The target was a disease resistance N-terminal domain-containing protein from Asteraceae.

Target sequence: MAELVLSALLPVLFEKLASATLKSIARNKGIDAKIKKWQRSLIQIQGVLTYASHKEITNQSVKRWLNDLQHLAYDIDDVLDDLATEAMHREFIRESKAITNKT

Starting minibinder: SSEEIDEELEEEHEELEEEMDEAMEEENPDAEAFKELLLETLKDFMEIIKALGEEELEIKKKLAKIFKLLKKVFFIPFQMFLYFIKVKNNN

Computed backbone of the complex, before any changes:
């Protein structure tokens, strides 16, 4: 259970977070570079955490922290779903305006 | 308002630094380096969010909500790192 949080849930969350942020505001080339730098930092943090927790999975404090991480990851994922919906809606509106202006 | 969100983000970032400093019982270069990585990563996200204005307020609100949750997420790996340093030193 705890190992799946670090090895599967957290990497997927960080990838989804970076992708959703990029899609939401990637109309500016300067922001794109900042998001990629930020994504690399998230990968570093994941690596440190995975390495540091490897030998203490059965400890009760570590189990509590990983459980808390799991709950927070689901909370973030819920907001990411809301963000994706909002971003799609706004992009649809912008595309409609761009088509109208070109016609 | 967009400015109110920016102020909230600054406060949350400062609060995390204070909590990290309080959790550190001893000076440790590796813990300090990890603290700076976490704080800089969160600051980079804050600057990305602060680039949004009133025309993107709903997206900005959702990203700010994620920022507050990510602050809590980042404190956990910091606590785990401090714990592992302590265990290593104590055998």
């Amino acid at each position: 259970m705890a190992e799946l949080v670090l090895s599967a849930l957290l990497p997927v969350l960080f990838e989804k977070l970076a992708s959703a942020t990029l899609k939401s505001i990637a109309r500016n080339k300067g922001i794109d570079a900042k998001i990629k730098k930020w994504q690399r930092s998230l990968i570093q943090i994941q690596g440190v955490l995975t390495y540091a927790s490897h030998k203490e999975i059965t400890n009760q404090s570590v189990k509590r922290w990983l459980n808390d991480l799991q709950h927070l990851a689901y909370d973030i994922d819920d907001v990411l779903d809301d963000l994706a919906t909002e971003a799609m809606h706004r992009e649809f509106i912008r595309e409609s305006k761009a088509i109208t202006n070109k016609t | 308002s967009s400015e109110e969100i920016d102020e909230e983000l600054e406060e949350e970032h400062e609060e995390l630094e204070e909590e990290m400093d309080e959790a550190m019982e001893e000076e440790n270069p590796d813990a300090e380096a990890f603290k700076e990585l976490l704080l800089e990563t969160l600051k980079d996200f804050m600057e990305i969010i602060k680039a949004l204005g009133e025309e993107e307020l709903e997206i900005k609100k959702k990203l700010a909500k994620i920022f507050k949750l990510l602050k809590k997420v980042f404190f956990i790996p910091f606590q785990m790192f401090l714990y592992f340093i302590k265990v290593k030193n104590n055998n």

Every structure and binding outcome described here was computed, not measured.

## Trial 1: Ile66Leu

Binder Ile66, on helix 3, lay against target Leu17, Val79 and Leu80. Swapping it for leucine had a neutral predicted effect, and the starting design was kept. Leu66 held the same partners and added target Ile76, suggesting that either isomer fitted this hydrophobic patch.

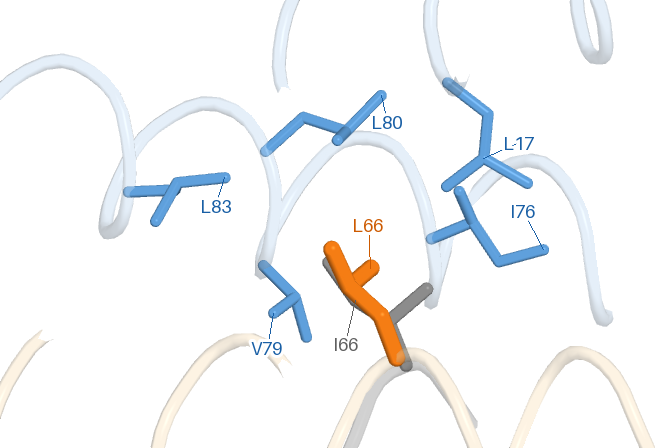
Ile66Leu, with the old side chain in gray, the new one in orange and target Leu17, Ile76, Val79 and Leu80 in blue. These views use one predicted model apiece and draw its polar contacts as dashes; a bond that most other predictions lack is treated as absent in the text.

## Trial 2: Leu69Lys + Met80Leu

On binder helix 3, Leu69 touched target Asp75 and Ile76, while Met80 met target Leu49, Trp65 and Leu66. The double swap underperformed the starting design in silico by a wide margin. The complex could not be modelled reliably, leaving no new contacts to interpret. Burying a lysine charge may have been costly, but the two swaps' effects could not be separated.

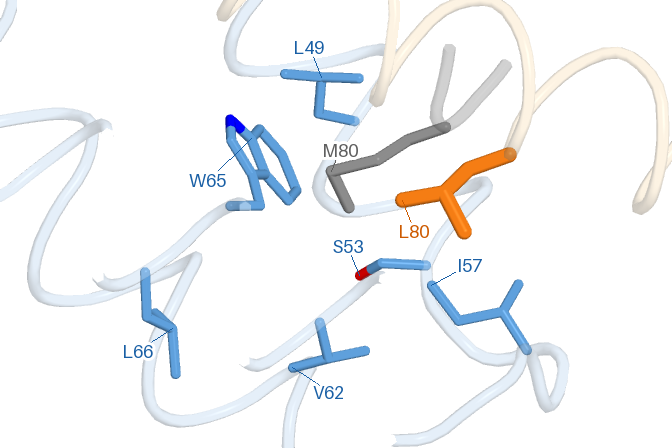
The Met80Leu site, with target Leu49, Val62, Trp65 and Leu66.

## Trial 3: Leu69Val

Binder Leu69, the neighbor of target Asp75 and Ile76, was next changed alone, to valine. The predicted effect relative to the start was negative. Val69 touched target Leu72 and Ile76 but no longer Asp75. Its shorter reach, or valine's weaker preference for helices, may explain the loss.

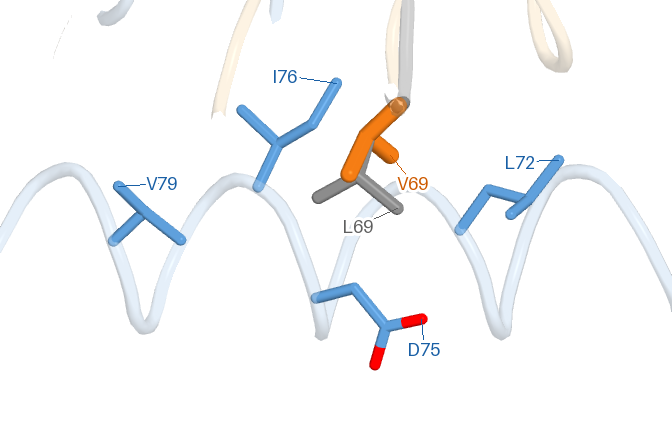
Leu69Val beside target Leu72, Asp75, Ile76 and Val79.

## Trial 4: Thr41Trp

Thr41, on binder helix 2, made a backbone hydrogen bond with target Trp38 and rested against target Ser41, Leu42 and Ile45. With tryptophan there, the design underperformed the start in silico. Trp41 kept those partners, but contacts disappeared elsewhere, including binder Ile48 with target Ile35 and binder Phe74 with target Leu42. The large ring probably disturbed the packing around it.

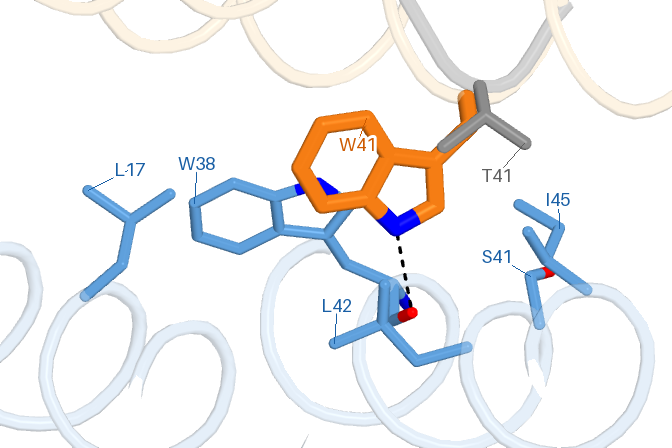
Thr41Trp among target Trp38, Ser41, Leu42 and Ile45.

## Trial 5: Ile48Met + Lys72Met

Binder Ile48, on helix 2, contacted target Lys34, Ile35 and Trp38, and binder Lys72, on helix 3, leaned on target Leu72. Methionine at both positions left the prediction essentially unchanged, and neither was kept. Met48 traded target Lys34 for Ile31, while Met72 stayed on target Leu72. New contacts along helix 2 may have offset those lost by binder Phe84.

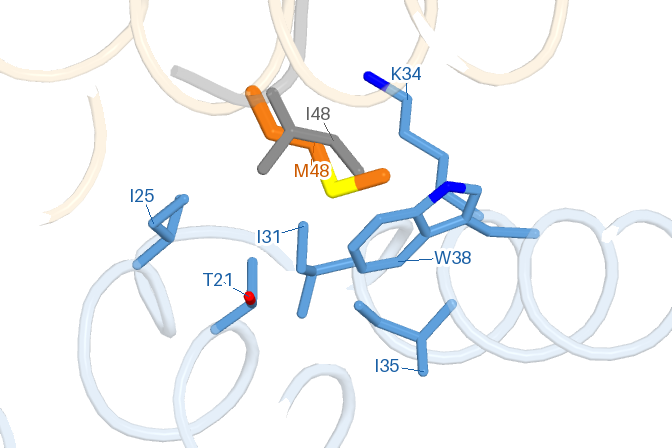
Ile48Met near target Ile31, Lys34, Ile35 and Trp38.

## Trial 6: Tyr83Lys

Toward the end of binder helix 3, Tyr83 sat against target Glu56, Asn59, Val62 and Trp65 and hydrogen-bonded to Asn59. The lysine variant underperformed the starting design in silico. Lys83 retained only Trp65 and formed no salt bridge with target Glu56, and the adjacent binder Phe84 also lost contacts. A flexible chain apparently could not replace the ring's broad surface and hydroxyl.

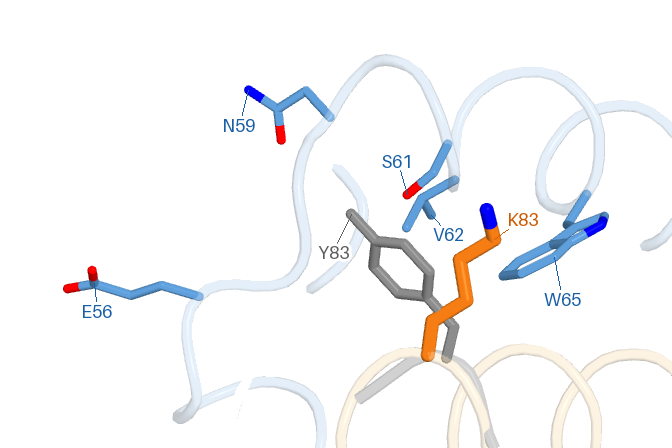
Tyr83Lys with target Glu56, Asn59, Val62 and Trp65.

## Trial 7: Leu38Val

Binder Leu38, on helix 2, touched only target Ile45. Shortened to valine, it gave a design level with the start in silico, and the swap was not adopted. Val38 made no consistent contact with the target, which suggested that the original contact contributed little.

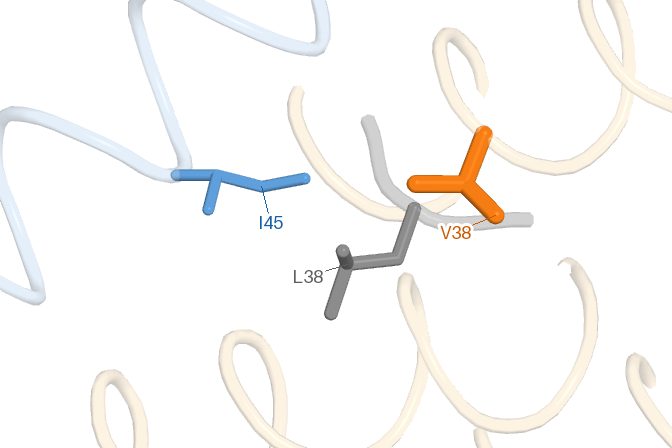
Leu38Val and target Ile45.

## Trial 8: Ile48Leu + Val73Phe

Binder Ile48 faced target Lys34, Ile35 and Trp38, while Val73, midway along binder helix 3, touched target Leu69 and Leu72. The predicted effect of the pair was positive, making this the best design so far. Leu48 met target Ile31, Lys34 and Ile35. Phe73 kept the valine's partners and extended to target Leu10, Phe14, Ala73 and Ile76. The ring plausibly filled hydrophobic space between target helices, although neither swap was tested alone.

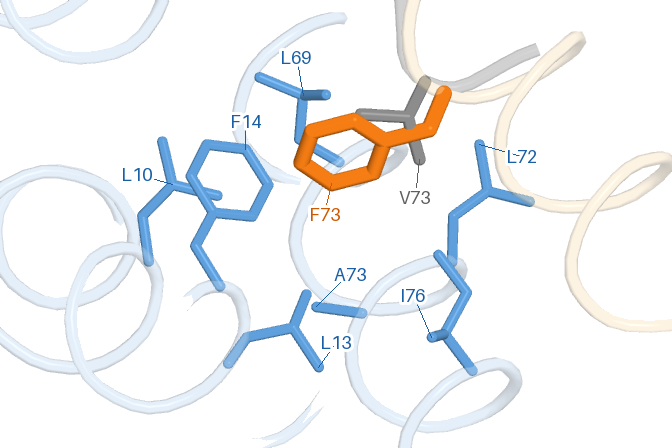
Val73Phe among target Leu10, Phe14, Leu69, Leu72, Ala73 and Ile76.

## Trial 9: Pro77Leu

Pro77 lay within binder helix 3, touching target Leu49. Leucine at this position outperformed the trial 8 design in silico and was carried forward. Leu77 bridged target Leu49 and Leu69, and binder Phe34 gained target Ile45 and Leu49. Both the added hydrophobic surface and the restored backbone NH, which proline cannot offer a helix, may have helped.

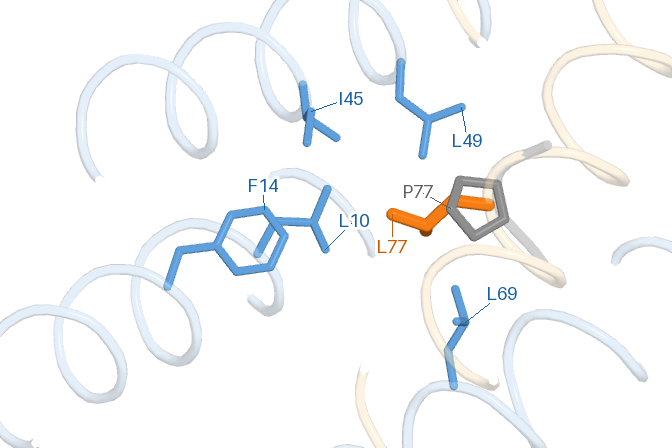
Pro77Leu with target Ile45, Leu49 and Leu69.

## Trial 10: Leu77Phe + Gln79Tyr

Binder Leu77 spanned target Leu49 and Leu69, and nearby binder Gln79 touched target Trp65. Making both aromatic had a negative predicted effect against the best design so far. Phe77 contacted target Ile45, Val48 and Leu49, leaving Leu69, while Tyr79 stayed on Trp65. Binder Phe34 lost target Ile45 and Leu49, so Phe77 may have displaced it, though a cost from Tyr79 could not be excluded.

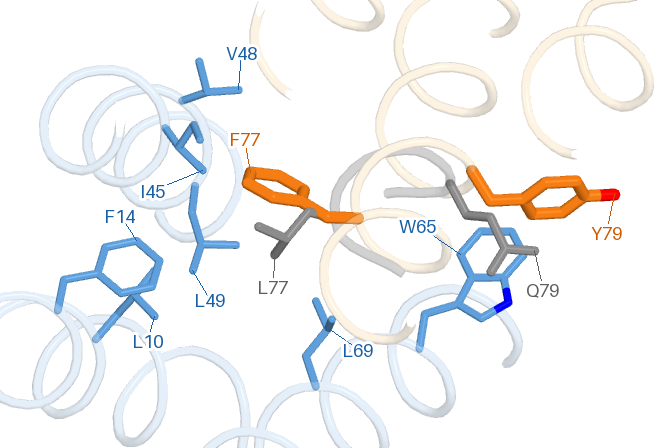
Leu77Phe + Gln79Tyr with target Ile45, Val48, Leu49, Trp65 and Leu69.

## Trial 11: Leu63Tyr + Val87Leu

Toward opposite ends of binder helix 3, Leu63 touched target Leu83 and Val87 had no lasting target partner. In silico, the pair of swaps underperformed the best design so far. Tyr63 nevertheless added packing with target Thr21, Ser24 and Ile25, and hydrogen-bonded to Ser24 and the backbone of Ala20 and Thr21. Leu87 reached target Glu56, and only the contact of binder Lys62 with target Glu86 was lost. The contacts did not explain this result.

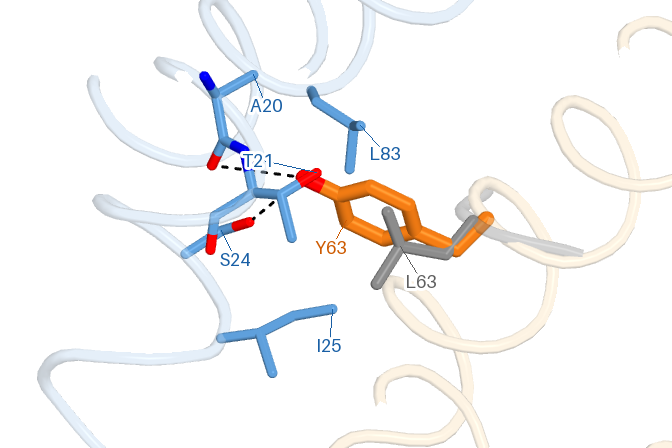
Leu63Tyr beside target Ala20, Thr21, Ser24, Ile25 and Leu83.

## Trial 12: Leu48Gln

In the best design so far, binder Leu48 nestled against target Ile25, Lys34, Ile35 and Trp38. The predicted effect of glutamine was negative. Gln48 held on to Ile35 alone, probably because a polar amide suited this largely nonpolar patch less than isoleucine, methionine or leucine did.

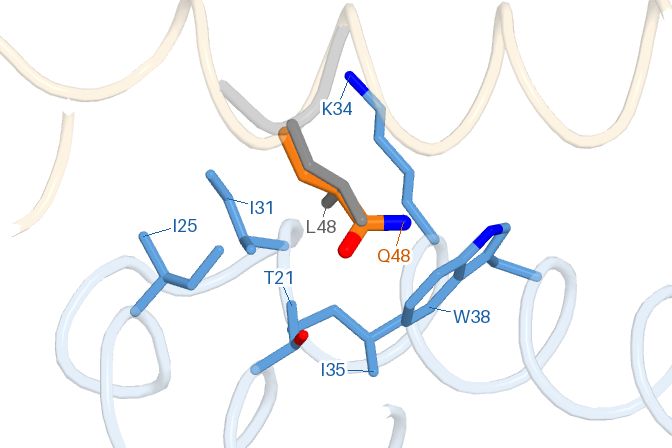
Leu48Gln near target Ile25, Lys34, Ile35 and Trp38.

## Trial 13: Ile76Leu

Binder Ile76, on helix 3, contacted target Trp65, Asp68 and Leu69. The leucine variant outperformed the trial 9 design in silico and became the best design so far. Leu76 exchanged target Trp65 for Leu72, and binder Phe73 picked up target Ala73 and Ile76. Moving the side chain's branch away from the backbone may have improved both the local fit and the helix.

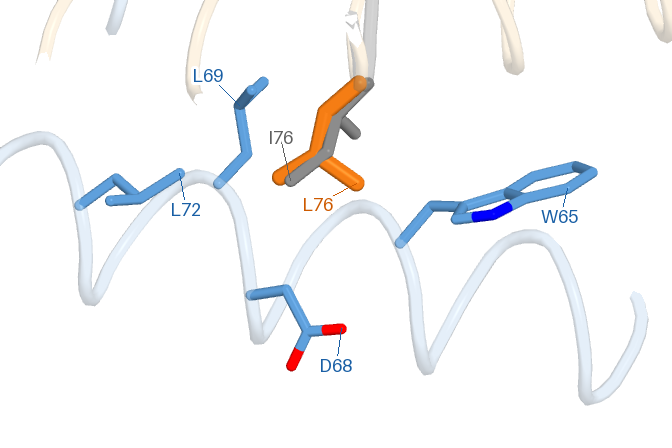
Ile76Leu against target Trp65, Asp68, Leu69 and Leu72.

## Trial 14: Leu76Thr

The new binder Leu76, resting on target Asp68, Leu69 and Leu72, was swapped for threonine. This underperformed the best design so far in silico. Thr76 touched only target Trp65 and Leu69. Threonine is smaller, more polar and, like isoleucine, branched next to the backbone, any of which could have counted against it.

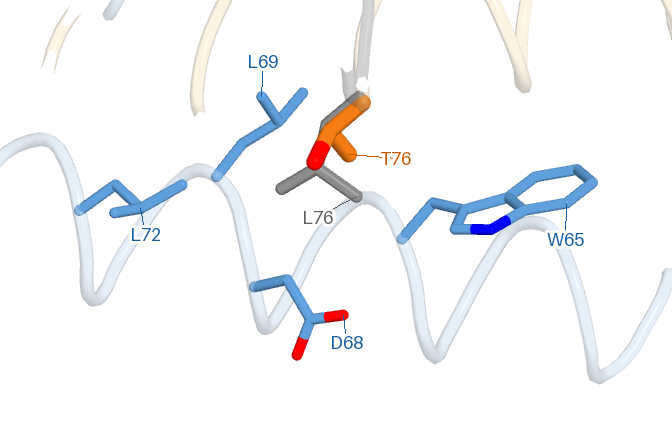
Leu76Thr against target Trp65, Asp68, Leu69 and Leu72.

## Trial 15: Phe84Tyr

Binder Phe84, late in helix 3, was surrounded by target Ala2, Leu6, Leu49, Ala52, Ser53 and Glu56. Adding a hydroxyl had a negative predicted effect relative to the best design so far. Tyr84 kept only Ala52 and Ser53, suggesting that the hydrophobic part of the pocket could not accommodate a polar tip.

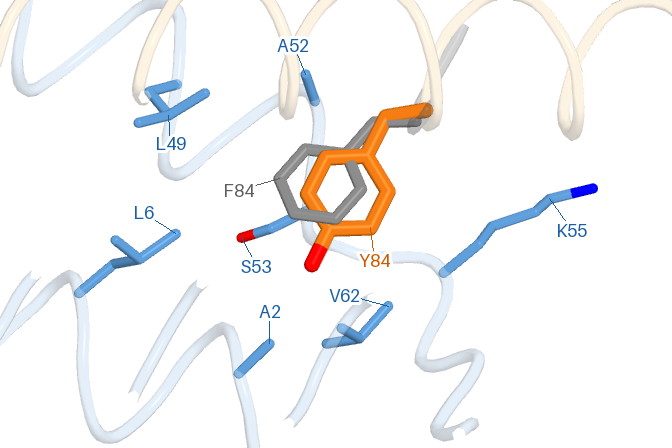
Phe84Tyr with target Ala2, Leu6, Leu49, Ala52 and Ser53.

## Trial 16: Phe74Val

From the middle of binder helix 3, Phe74 reached target Phe14 and Ile45. The valine variant underperformed the best design so far in silico. Val74 had no persistent target contact and was presumably too short to cross the gap.

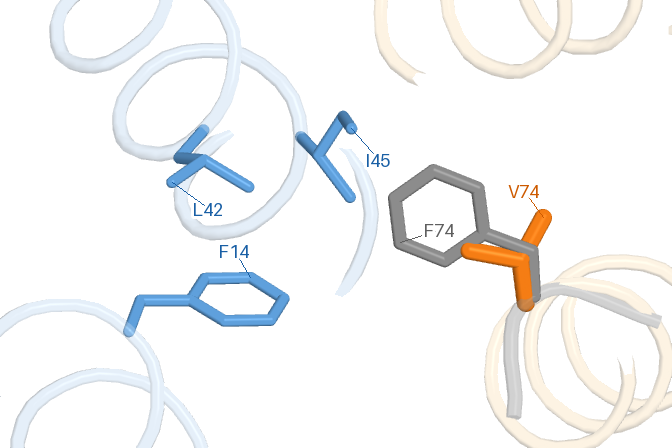
Phe74Val opposite target Phe14, Leu42 and Ile45.

## Trial 17: Leu37Phe + Phe74Met

Binder Leu37, on helix 2, lay along target Gln44 and Ile45, while binder Phe74 met target Phe14 and Ile45. The predicted effect was strongly negative, and the trial 13 design stood. Phe37 added target Ser41, but Met74 only grazed Ile45, and binder Phe34 lost target Ile45 and Leu49. Losing the ring at 74 probably hurt, as in trial 16, though crowding by Phe37 may also have contributed.

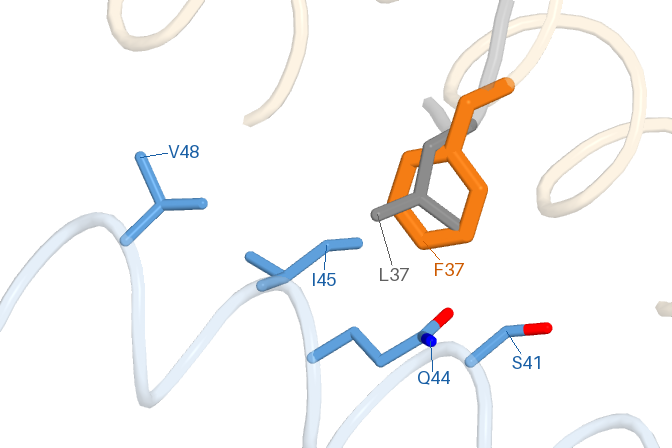
Leu37Phe beside target Ser41, Gln44, Ile45 and Val48.

## The final design and what the predictions favored

The overall best design came from trial 13 and carried Ile48Leu + Val73Phe + Ile76Leu + Pro77Leu. It far outperformed the start in silico, and its interface was predicted with confidence.

Final sequence: SSEEIDEELEEEHEELEEEMDEAMEEENPDAEAFKELLLETLKDFMELIKALGEEELEIKKKLAKIFKLLKKFFFLLFQMFLYFIKVKNNN

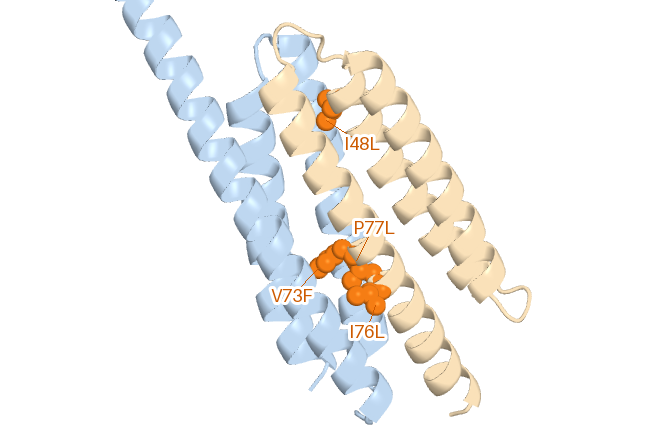
The final complex, with the target in pale blue, the binder in pale orange and the side chains that differ from the start as orange spheres.

The predictions favored a mostly hydrophobic face built from binder helices 2 and 3. At its center, Phe73 reached among target Leu10, Leu13, Phe14, Leu69 and Leu72, and binder Phe74 spanned target Phe14 and Ile45. Leucine was the preferred residue among those tried at binder positions 69, 76 and 77. Toward the edges, the models favored a nonpolar side chain at binder position 48 against target Ile35 and Trp38, tyrosine at 83 against target Asn59, Val62 and Trp65, and phenylalanine at 84 in the pocket lined by target Leu6 and Leu49. Binder positions 38 and 66 tolerated conservative swaps.

The predictions argued against polar groups at binder positions 48, 76 and 84, removal of the rings at 74 and 83, and proline at 77. Bulk alone was not rewarded: tryptophan at 41 underperformed in silico, as did the paired swaps that placed rings at 37, 63, or 77 and 79. Larger side chains were favored where they appeared to fill open hydrophobic space without displacing their neighbors.